# Nanobody substitutions against a Bacillota helix-turn-helix regulator

The target is a helix-turn-helix transcriptional regulator from Bacillota, possibly a single domain of it.

Target sequence: MGEKHPTDYYVQFENVDYYLDLGNHISYYRKKAKLTQEQLAKRVGISRSYLSHIEAPNAFQKCSLDTVFKICHALKIEPVQLFLPLP

Starting nanobody, numbered sequentially: QVQLVESGGGLVQAGGSLRLSCAASGITFSSYNMAWYRQDPGKQRALVARIYPGGNTIYDDSVKGRFTISRDNAKNTVHLQMNSLKPEDTAVYYCNAYKGFSRYHYWGQGTQVTVSS

Co-folded model of the target and the binder:
Amino acid sequence: MGEKHPTDYYVQFENVDYYLDLGNHISYYRKKAKLTQEQLAKRVGISRSYLSHIEAPNAFQKCSLDTVFKICHALKIEPVQLFLPLP
Amino acid sequence: QVQLVESGGGLVQAGGSLRLSCAASGITFSSYNMAWYRQDPGKQRALVARIYPGGNTIYDDSVKGRFTISRDNAKNTVHLQMNSLKPEDTAVYYCNAYKGFSRYHYWGQGTQVTVSS
């Protein structure tokens, strides 16, 4: 019988570090652009709370690639920059 | 060449404190994620604490409120302040460095922490 595993609703354990790295990189480029979380969230069309969870190391929420791309547009960076080691 | 050199380990009584230090060379320190891992005999290394370039930190639940990770980008050092030590904290502690999304991690030689009852 198909019991749902506790991780079915959250980021898979094996990908946790990737999501933490992504959140940290978003925070870096947002601060480099001199934007608050509220300002960036408004530009993206998401709540500040949701952006805070994306950036936070202790709040794992799945986010769509569409959301990631909207963040890139708002920060005026190429998507590849988020997924490369910081300069 | 990249080097991470740990120091500050040793023997301490339960309830005591230790401050681990890791000196890094050969990297652009300010752009690296820095971390402390521990290893128990026969087990894989486990994350204790990490500090990101922007200052965000994460901690294993077992050390929250007792351990504090910090970094000094001017001195290329990362520290782990270990307070209220317990016998369960006994392990080899490793300094770790990596840039985000890179699978290439650098490791120190490890420093032994032993907490006696």

Every structure and every effect on binding described here comes from computation, not from experiment.

## 1. Y52F/G100P

Predicted affinity rose with Y52F/G100P, which became the incumbent. In CDR2, Phe52 lay against target Leu20 and Asn24 as tyrosine had. In CDR3, Gly100 had only grazed the target, whereas Pro100 rested on its Asp21 and may have stiffened the loop. Binder Asn56 and His105 also gained hydrogen bonds to target Asn24 and Asp17, respectively. Neither substitution could be credited alone.

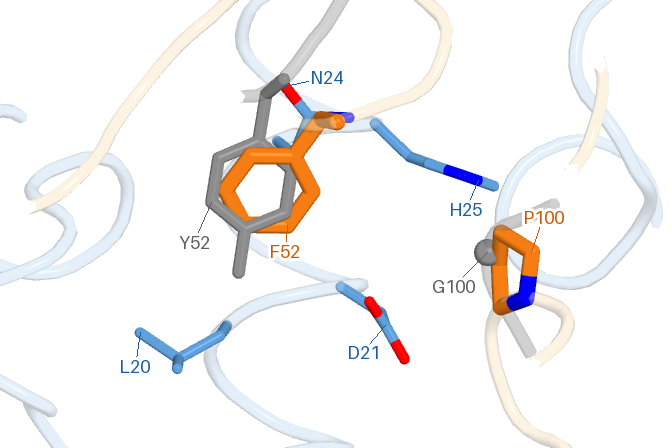
Y52F/G100P near target Leu20, Asp21, Asn24 and His25, with old side chains gray, new ones orange and target residues blue. Only one of the repeated predictions is pictured each time, with dashes for its possible hydrogen bonds; the discussion ignores those that don't recur across predictions.

## 2. F101I

F101I, in CDR3, scored far below the incumbent. Phe101 had nestled among target Tyr18, Asp21, Leu22, His25 and Phe83, with its backbone hydrogen-bonded to Asp21. With isoleucine, no reliable binding arrangement emerged. A shorter, branched side chain probably could not replace a flat ring in this largely hydrophobic site.

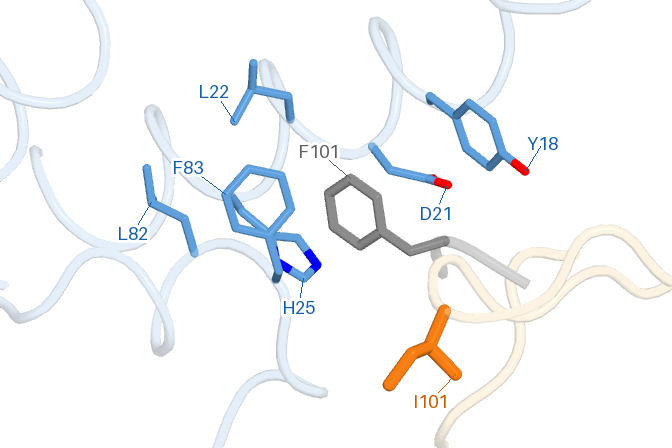
F101I laid onto the earlier pose, beside target Tyr18, Leu22, His25 and Phe83.

## 3. N56W

The CDR2 substitution N56W was predicted to be harmful. Asn56 had hydrogen-bonded to target Asn24, while tryptophan gave up that bond and leaned on target Pro57. The new nonpolar contact apparently did not repay the loss of a polar partner.

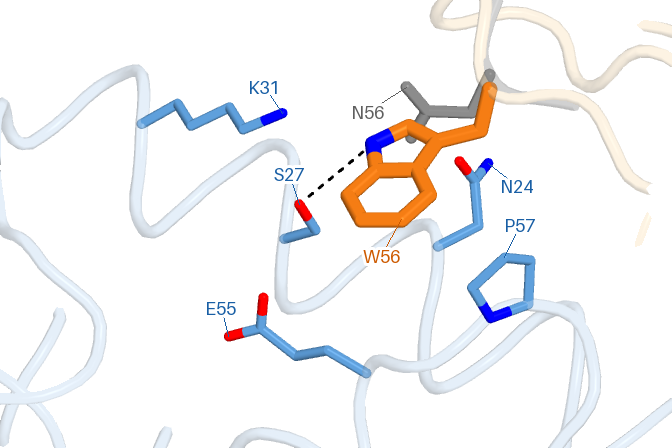
N56W with target Asn24 and Pro57.

## 4. F52Y/H105D

With F52Y/H105D, predicted affinity fell sharply. The restored Tyr52 kept target Asn24 but lost Leu20, and Asp105 lost the hydrogen bond that histidine had made to target Asp17. The nanobody shifted, and its Phe101 came away from target His25. Repulsion between the aspartates was a plausible cause, though the two substitutions were not separated.

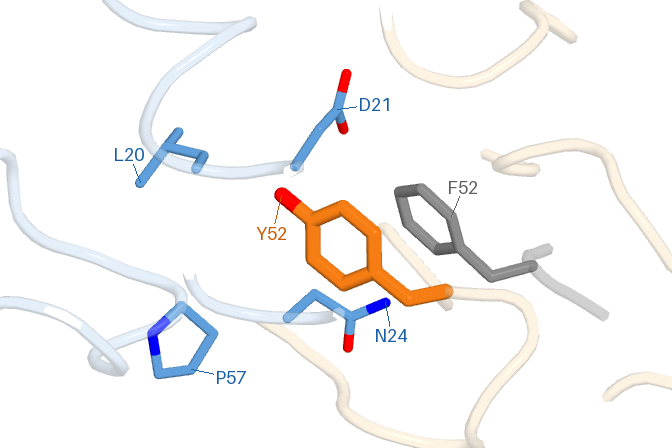
F52Y near target Leu20, Asp21, Asn24 and Pro57.

## 5. T57I/Y98R

T57I/Y98R scored above the incumbent and replaced it. In CDR3, Tyr98 had touched target Asp17 and hydrogen-bonded to Asp21; Arg98 formed salt bridges with both, a natural match for acids one helical turn apart. Binder residue 57 only brushed target Pro57 before and after, but nearby the Pro53 backbone gained a hydrogen bond to target Asn24, and Ile58 moved from target Leu20 to Asn58. Arginine was the likelier contributor, although it was not tested alone.

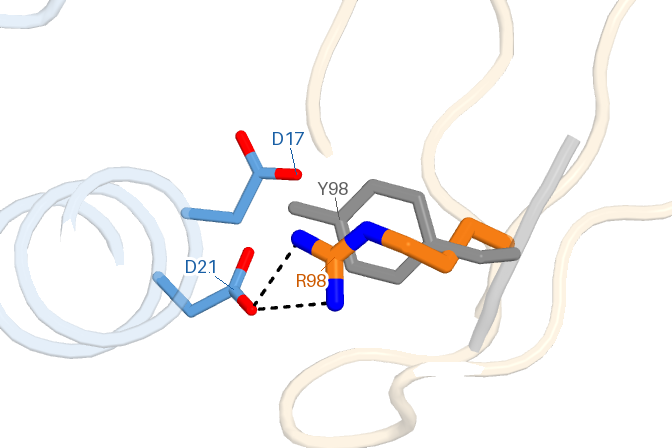
Y98R with target Asp17 and Asp21.

## 6. F52N

Predicted affinity fell with F52N. The binder's Phe52 now spanned target Leu20, Asn24 and Pro57, and asparagine reached only Asn24. The backbone hydrogen bond from binder Pro53 also disappeared. A large nonpolar side chain seemed to cover this patch better and help seat CDR2.

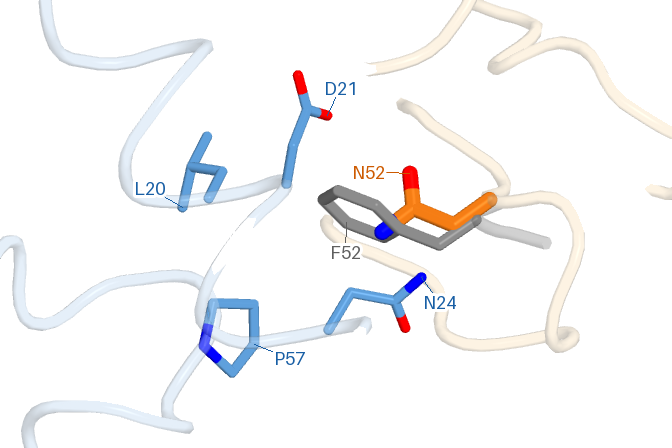
F52N beside target Leu20, Asn24 and Pro57.

## 7. S31Y/N33L

The CDR1 pair S31Y/N33L was predicted to be harmless but no help, so the incumbent stayed. Tyr31 settled on target Pro85, which serine had hardly reached, while Leu33 lost asparagine's hydrogen bond to target Asp21. Elsewhere, binder Arg103 gained a salt bridge with target Glu14, and Phe52 slipped off target Leu20. Gains and losses may have cancelled.

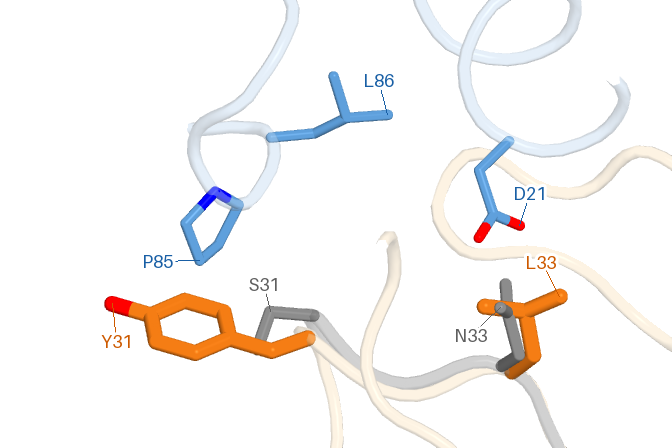
S31Y/N33L near target Asp21, Pro85 and Leu86.

## 8. F52L/F101K

F52L/F101K was predicted to be very harmful. Both aromatic rings were removed, and the variant could not be placed on the target with confidence. Lysine's charge would be a poor fit beside target Leu22 and Phe83, but the effect of the binder's Leu52 remained unknown.

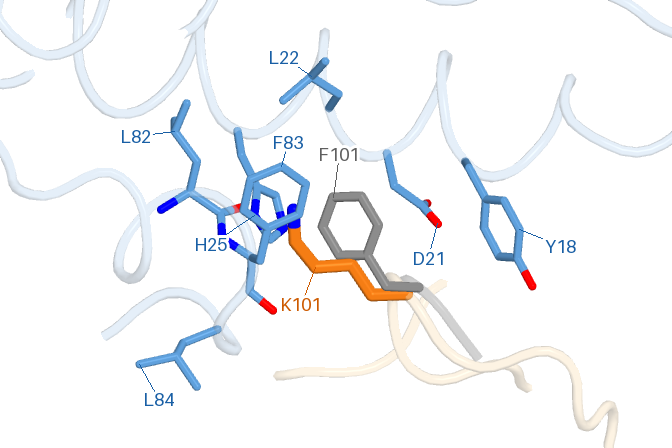
F101K superimposed on the earlier pose, among target Tyr18, Leu22, His25 and Phe83.

## 9. F52N/F101W

F52N/F101W scored below the incumbent. Trp101 retained phenylalanine's contacts, extended to target Leu82 and Leu84, and hydrogen-bonded to the Leu82 backbone. Asn52 again reached only target Asn24, and binder Pro100 left target Asp21. Since F52N alone had done similar harm, the site seemed to accept the larger ring, without any evident net gain.

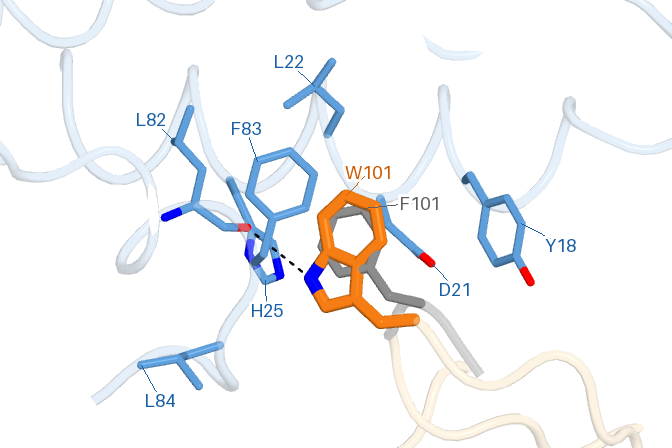
F101W with target Tyr18, Leu22, His25, Leu82, Phe83 and Leu84.

## 10. R98K/S102G

Predicted affinity held about level with R98K/S102G, which was not kept. Lys98 preserved the salt bridge to target Asp21 but not the one to Asp17, and Gly102 lost serine's faint contact with target Tyr18. Meanwhile, the backbone of binder Gly54, Gly55 and Asn56 took over the hydrogen bonding to target Asn24, perhaps compensating.

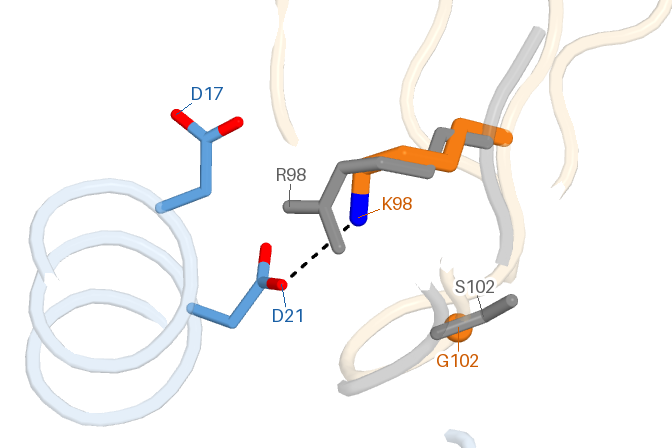
R98K/S102G, shown with target Asp17 and Asp21.

## 11. P53L/R98K

Combining P53L with R98K brought a steep fall in predicted affinity. Leu53 kept proline's backbone hydrogen bond to target Asn24, and Lys98 again formed a salt bridge only with Asp21. Binder Ile58 and Pro100 lost their hold on target Asn58 and Asp21, respectively. Lysine had been tolerated in the previous variant, so suspicion fell on the loss of a proline that may shape CDR2.

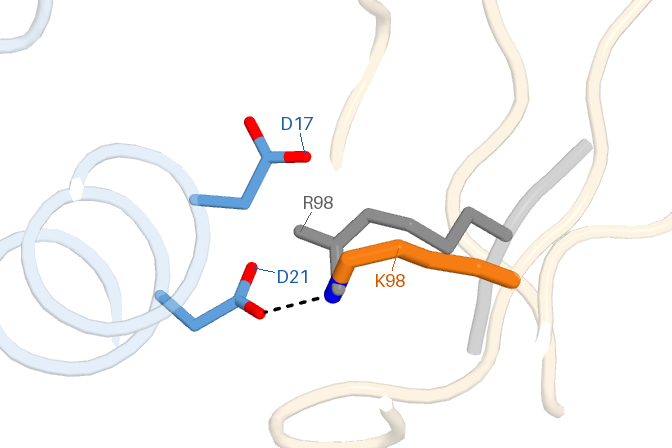
R98K beside target Asp17 and Asp21.

## 12. P100H/S102M

P100H/S102M scored well below the incumbent. Pro100 had rested on target Asp21 and His25; histidine kept His25 but traded Asp21 for Leu84 and Pro85. Met102, like serine, scarcely met target Tyr18. The contacts did not readily explain so large a drop, though proline's restraint on the loop may have mattered.

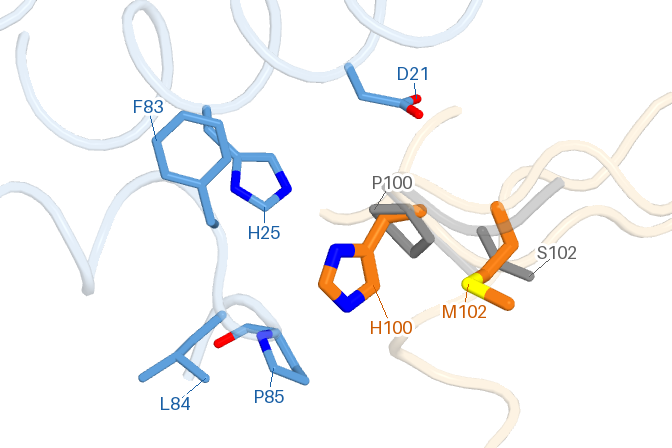
P100H/S102M near target Asp21, His25, Leu84 and Pro85.

## 13. S31R/F101V

Predicted affinity dropped heavily for S31R/F101V. The modelling gave no dependable complex, so the new contacts were unknown. Ser31 had been marginal, just reaching target Pro85, whereas Phe101 had been central. By analogy with F101I, valine was probably too small for the site, although Arg31 could have added to the damage.

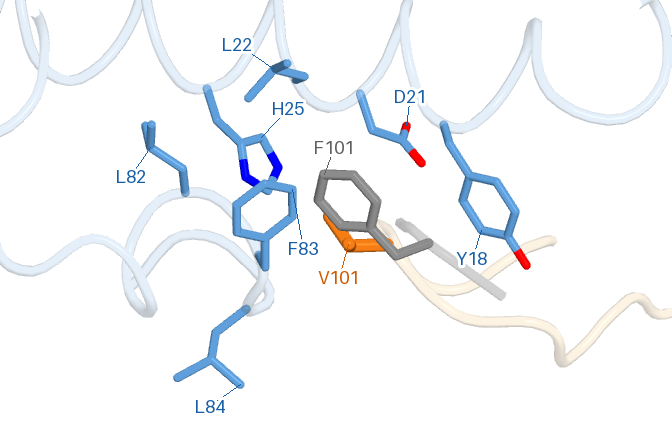
F101V with target Tyr18, Leu22, His25 and Phe83.

## 14. P53Y/S102V

P53Y/S102V was predicted to do severe harm. Tyr53 hydrogen-bonded to target His25 and the Leu86 backbone and lay against Leu86, but proline's backbone bond to Asn24 was gone, and binder Ile58 left target Asn58. Val102 stayed at the edge of target Tyr18. As with P53L, a disturbed CDR2 was one possible explanation, and the added contacts did not make up the loss.

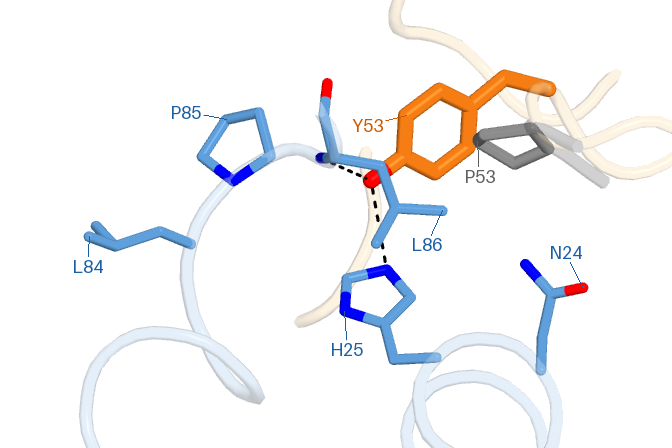
P53Y near target Asn24, His25 and Leu86.

## 15. F52M/F101I

F52M/F101I fell far below the incumbent in score. Met52 held target Leu20 and Asn24 but missed Pro57. Ile101 kept the backbone hydrogen bond and touched target Asp21 and Phe83, yet no longer reached Tyr18, Leu22 or His25. This supported the idea that isoleucine underfilled the site.

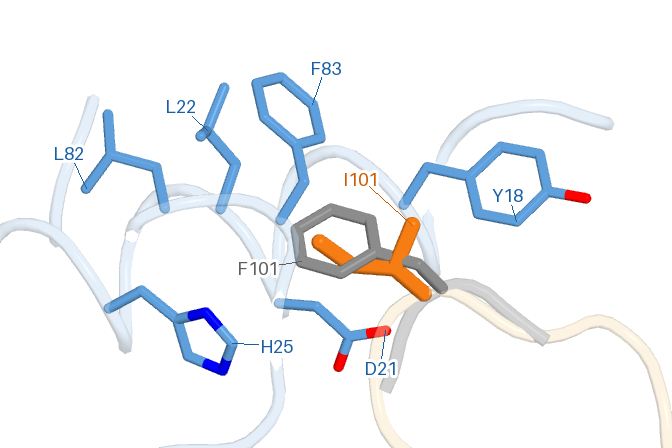
F101I among target Tyr18, Asp21, Leu22, His25 and Phe83.

## 16. P100H/F101E

A large fall in predicted affinity followed P100H/F101E. No trustworthy pose was found once the binder had lost both the proline and the ring that lay against target Asp21 and His25. Glutamate would put a negative charge in a hydrophobic site next to Asp21, probably a costly combination.

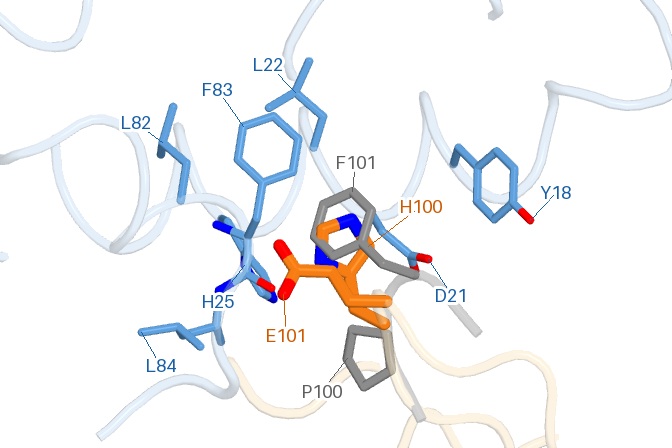
P100H/F101E overlaid on the earlier pose, near target Asp21, Leu22, His25 and Phe83.

## 17. I58L

I58L was predicted to be helpful and became the incumbent. This CDR2 residue lay against the target's Pro57 and Asn58 both before and after, so the contacts did not explain the gain. Leucine branches farther from the backbone and may simply have fitted that target loop better.

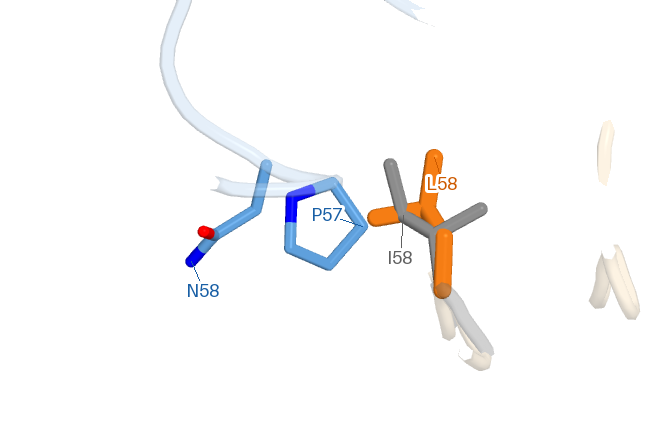
I58L against target Pro57 and Asn58.

## 18. L58M/F101E

L58M/F101E scored far below the new incumbent. Leu58 had rested on the target's Pro57 and Asn58, and Phe101 in the hydrophobic site, but the variant had no convincing pose. Glu101 was the likelier cause, given the other replacements of that ring, and Met58 could not be judged separately.

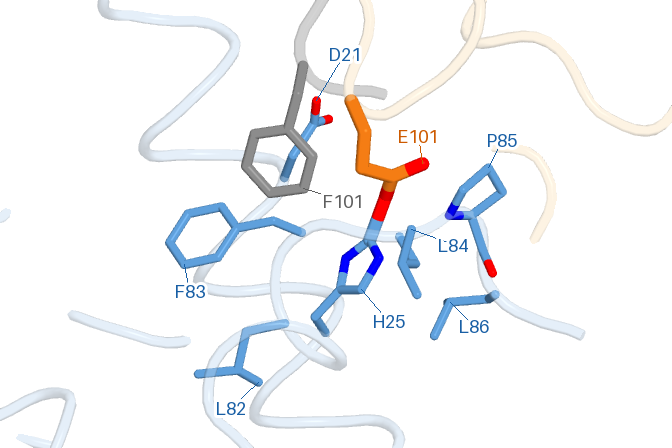
F101E near target Asp21, His25, Leu82 and Phe83.

## 19. R103S/Y104V

Predicted affinity was essentially unchanged by R103S/Y104V, and the incumbent remained. Arg103 had leaned on target Tyr18, which serine only skimmed, and neither Tyr104 nor Val104 made a lasting target contact. This stretch of CDR3 appeared to contribute little.

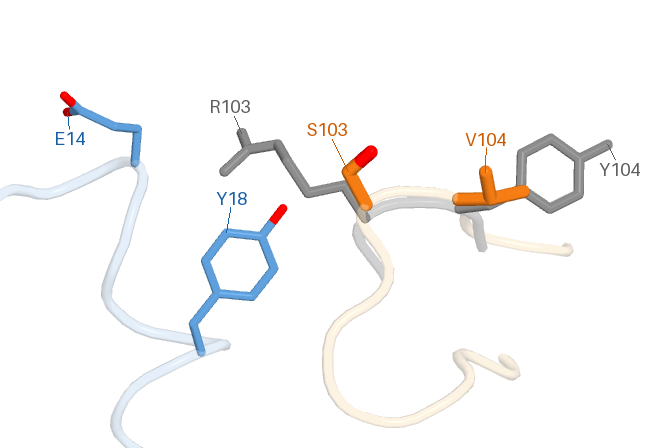
R103S/Y104V with target Glu14 and Tyr18.

## What the target wants from a binder

The best design carried Y52F/T57I/I58L/Y98R/G100P. It scored far above the starting nanobody, and its predicted interface was of moderate confidence.

Final sequence: QVQLVESGGGLVQAGGSLRLSCAASGITFSSYNMAWYRQDPGKQRALVARIFPGGNILYDDSVKGRFTISRDNAKNTVHLQMNSLKPEDTAVYYCNARKPFSRYHYWGQGTQVTVSS

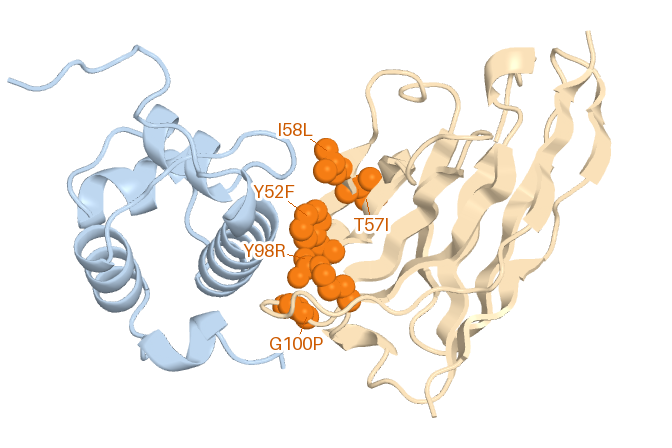
The final complex, with the target pale blue, the binder pale orange and side chains that differ from the start as orange spheres.

Above all, the predictions favor an aromatic ring at binder position 101, among target Tyr18, Leu22, His25 and Phe83. Phenylalanine served well and tryptophan seemed to fit, while every variant with an aliphatic or charged residue there scored far lower.

The target's Asp17 and Asp21 appear to want positive or hydrogen-bonding partners, supplied here by binder Arg50, Arg98 and Asn33. Lysine at 98 was tolerated in one combination but not another.

In CDR2, the predictions favor phenylalanine at 52 over target Leu20 and Pro57, asparagine at 56 to hydrogen-bond with target Asn24, and leucine at 58 against the target's Pro57 and Asn58. Binder Pro53 and Pro100 look worth keeping, though they were only ever replaced alongside other substitutions. Binder positions 31, 103 and 104 seem more forgiving.

The predictions argue against a small polar residue at 52, acidic side chains near the target's aspartates, and bulky replacements that gain new contacts at the expense of hydrogen bonds to target Asn24.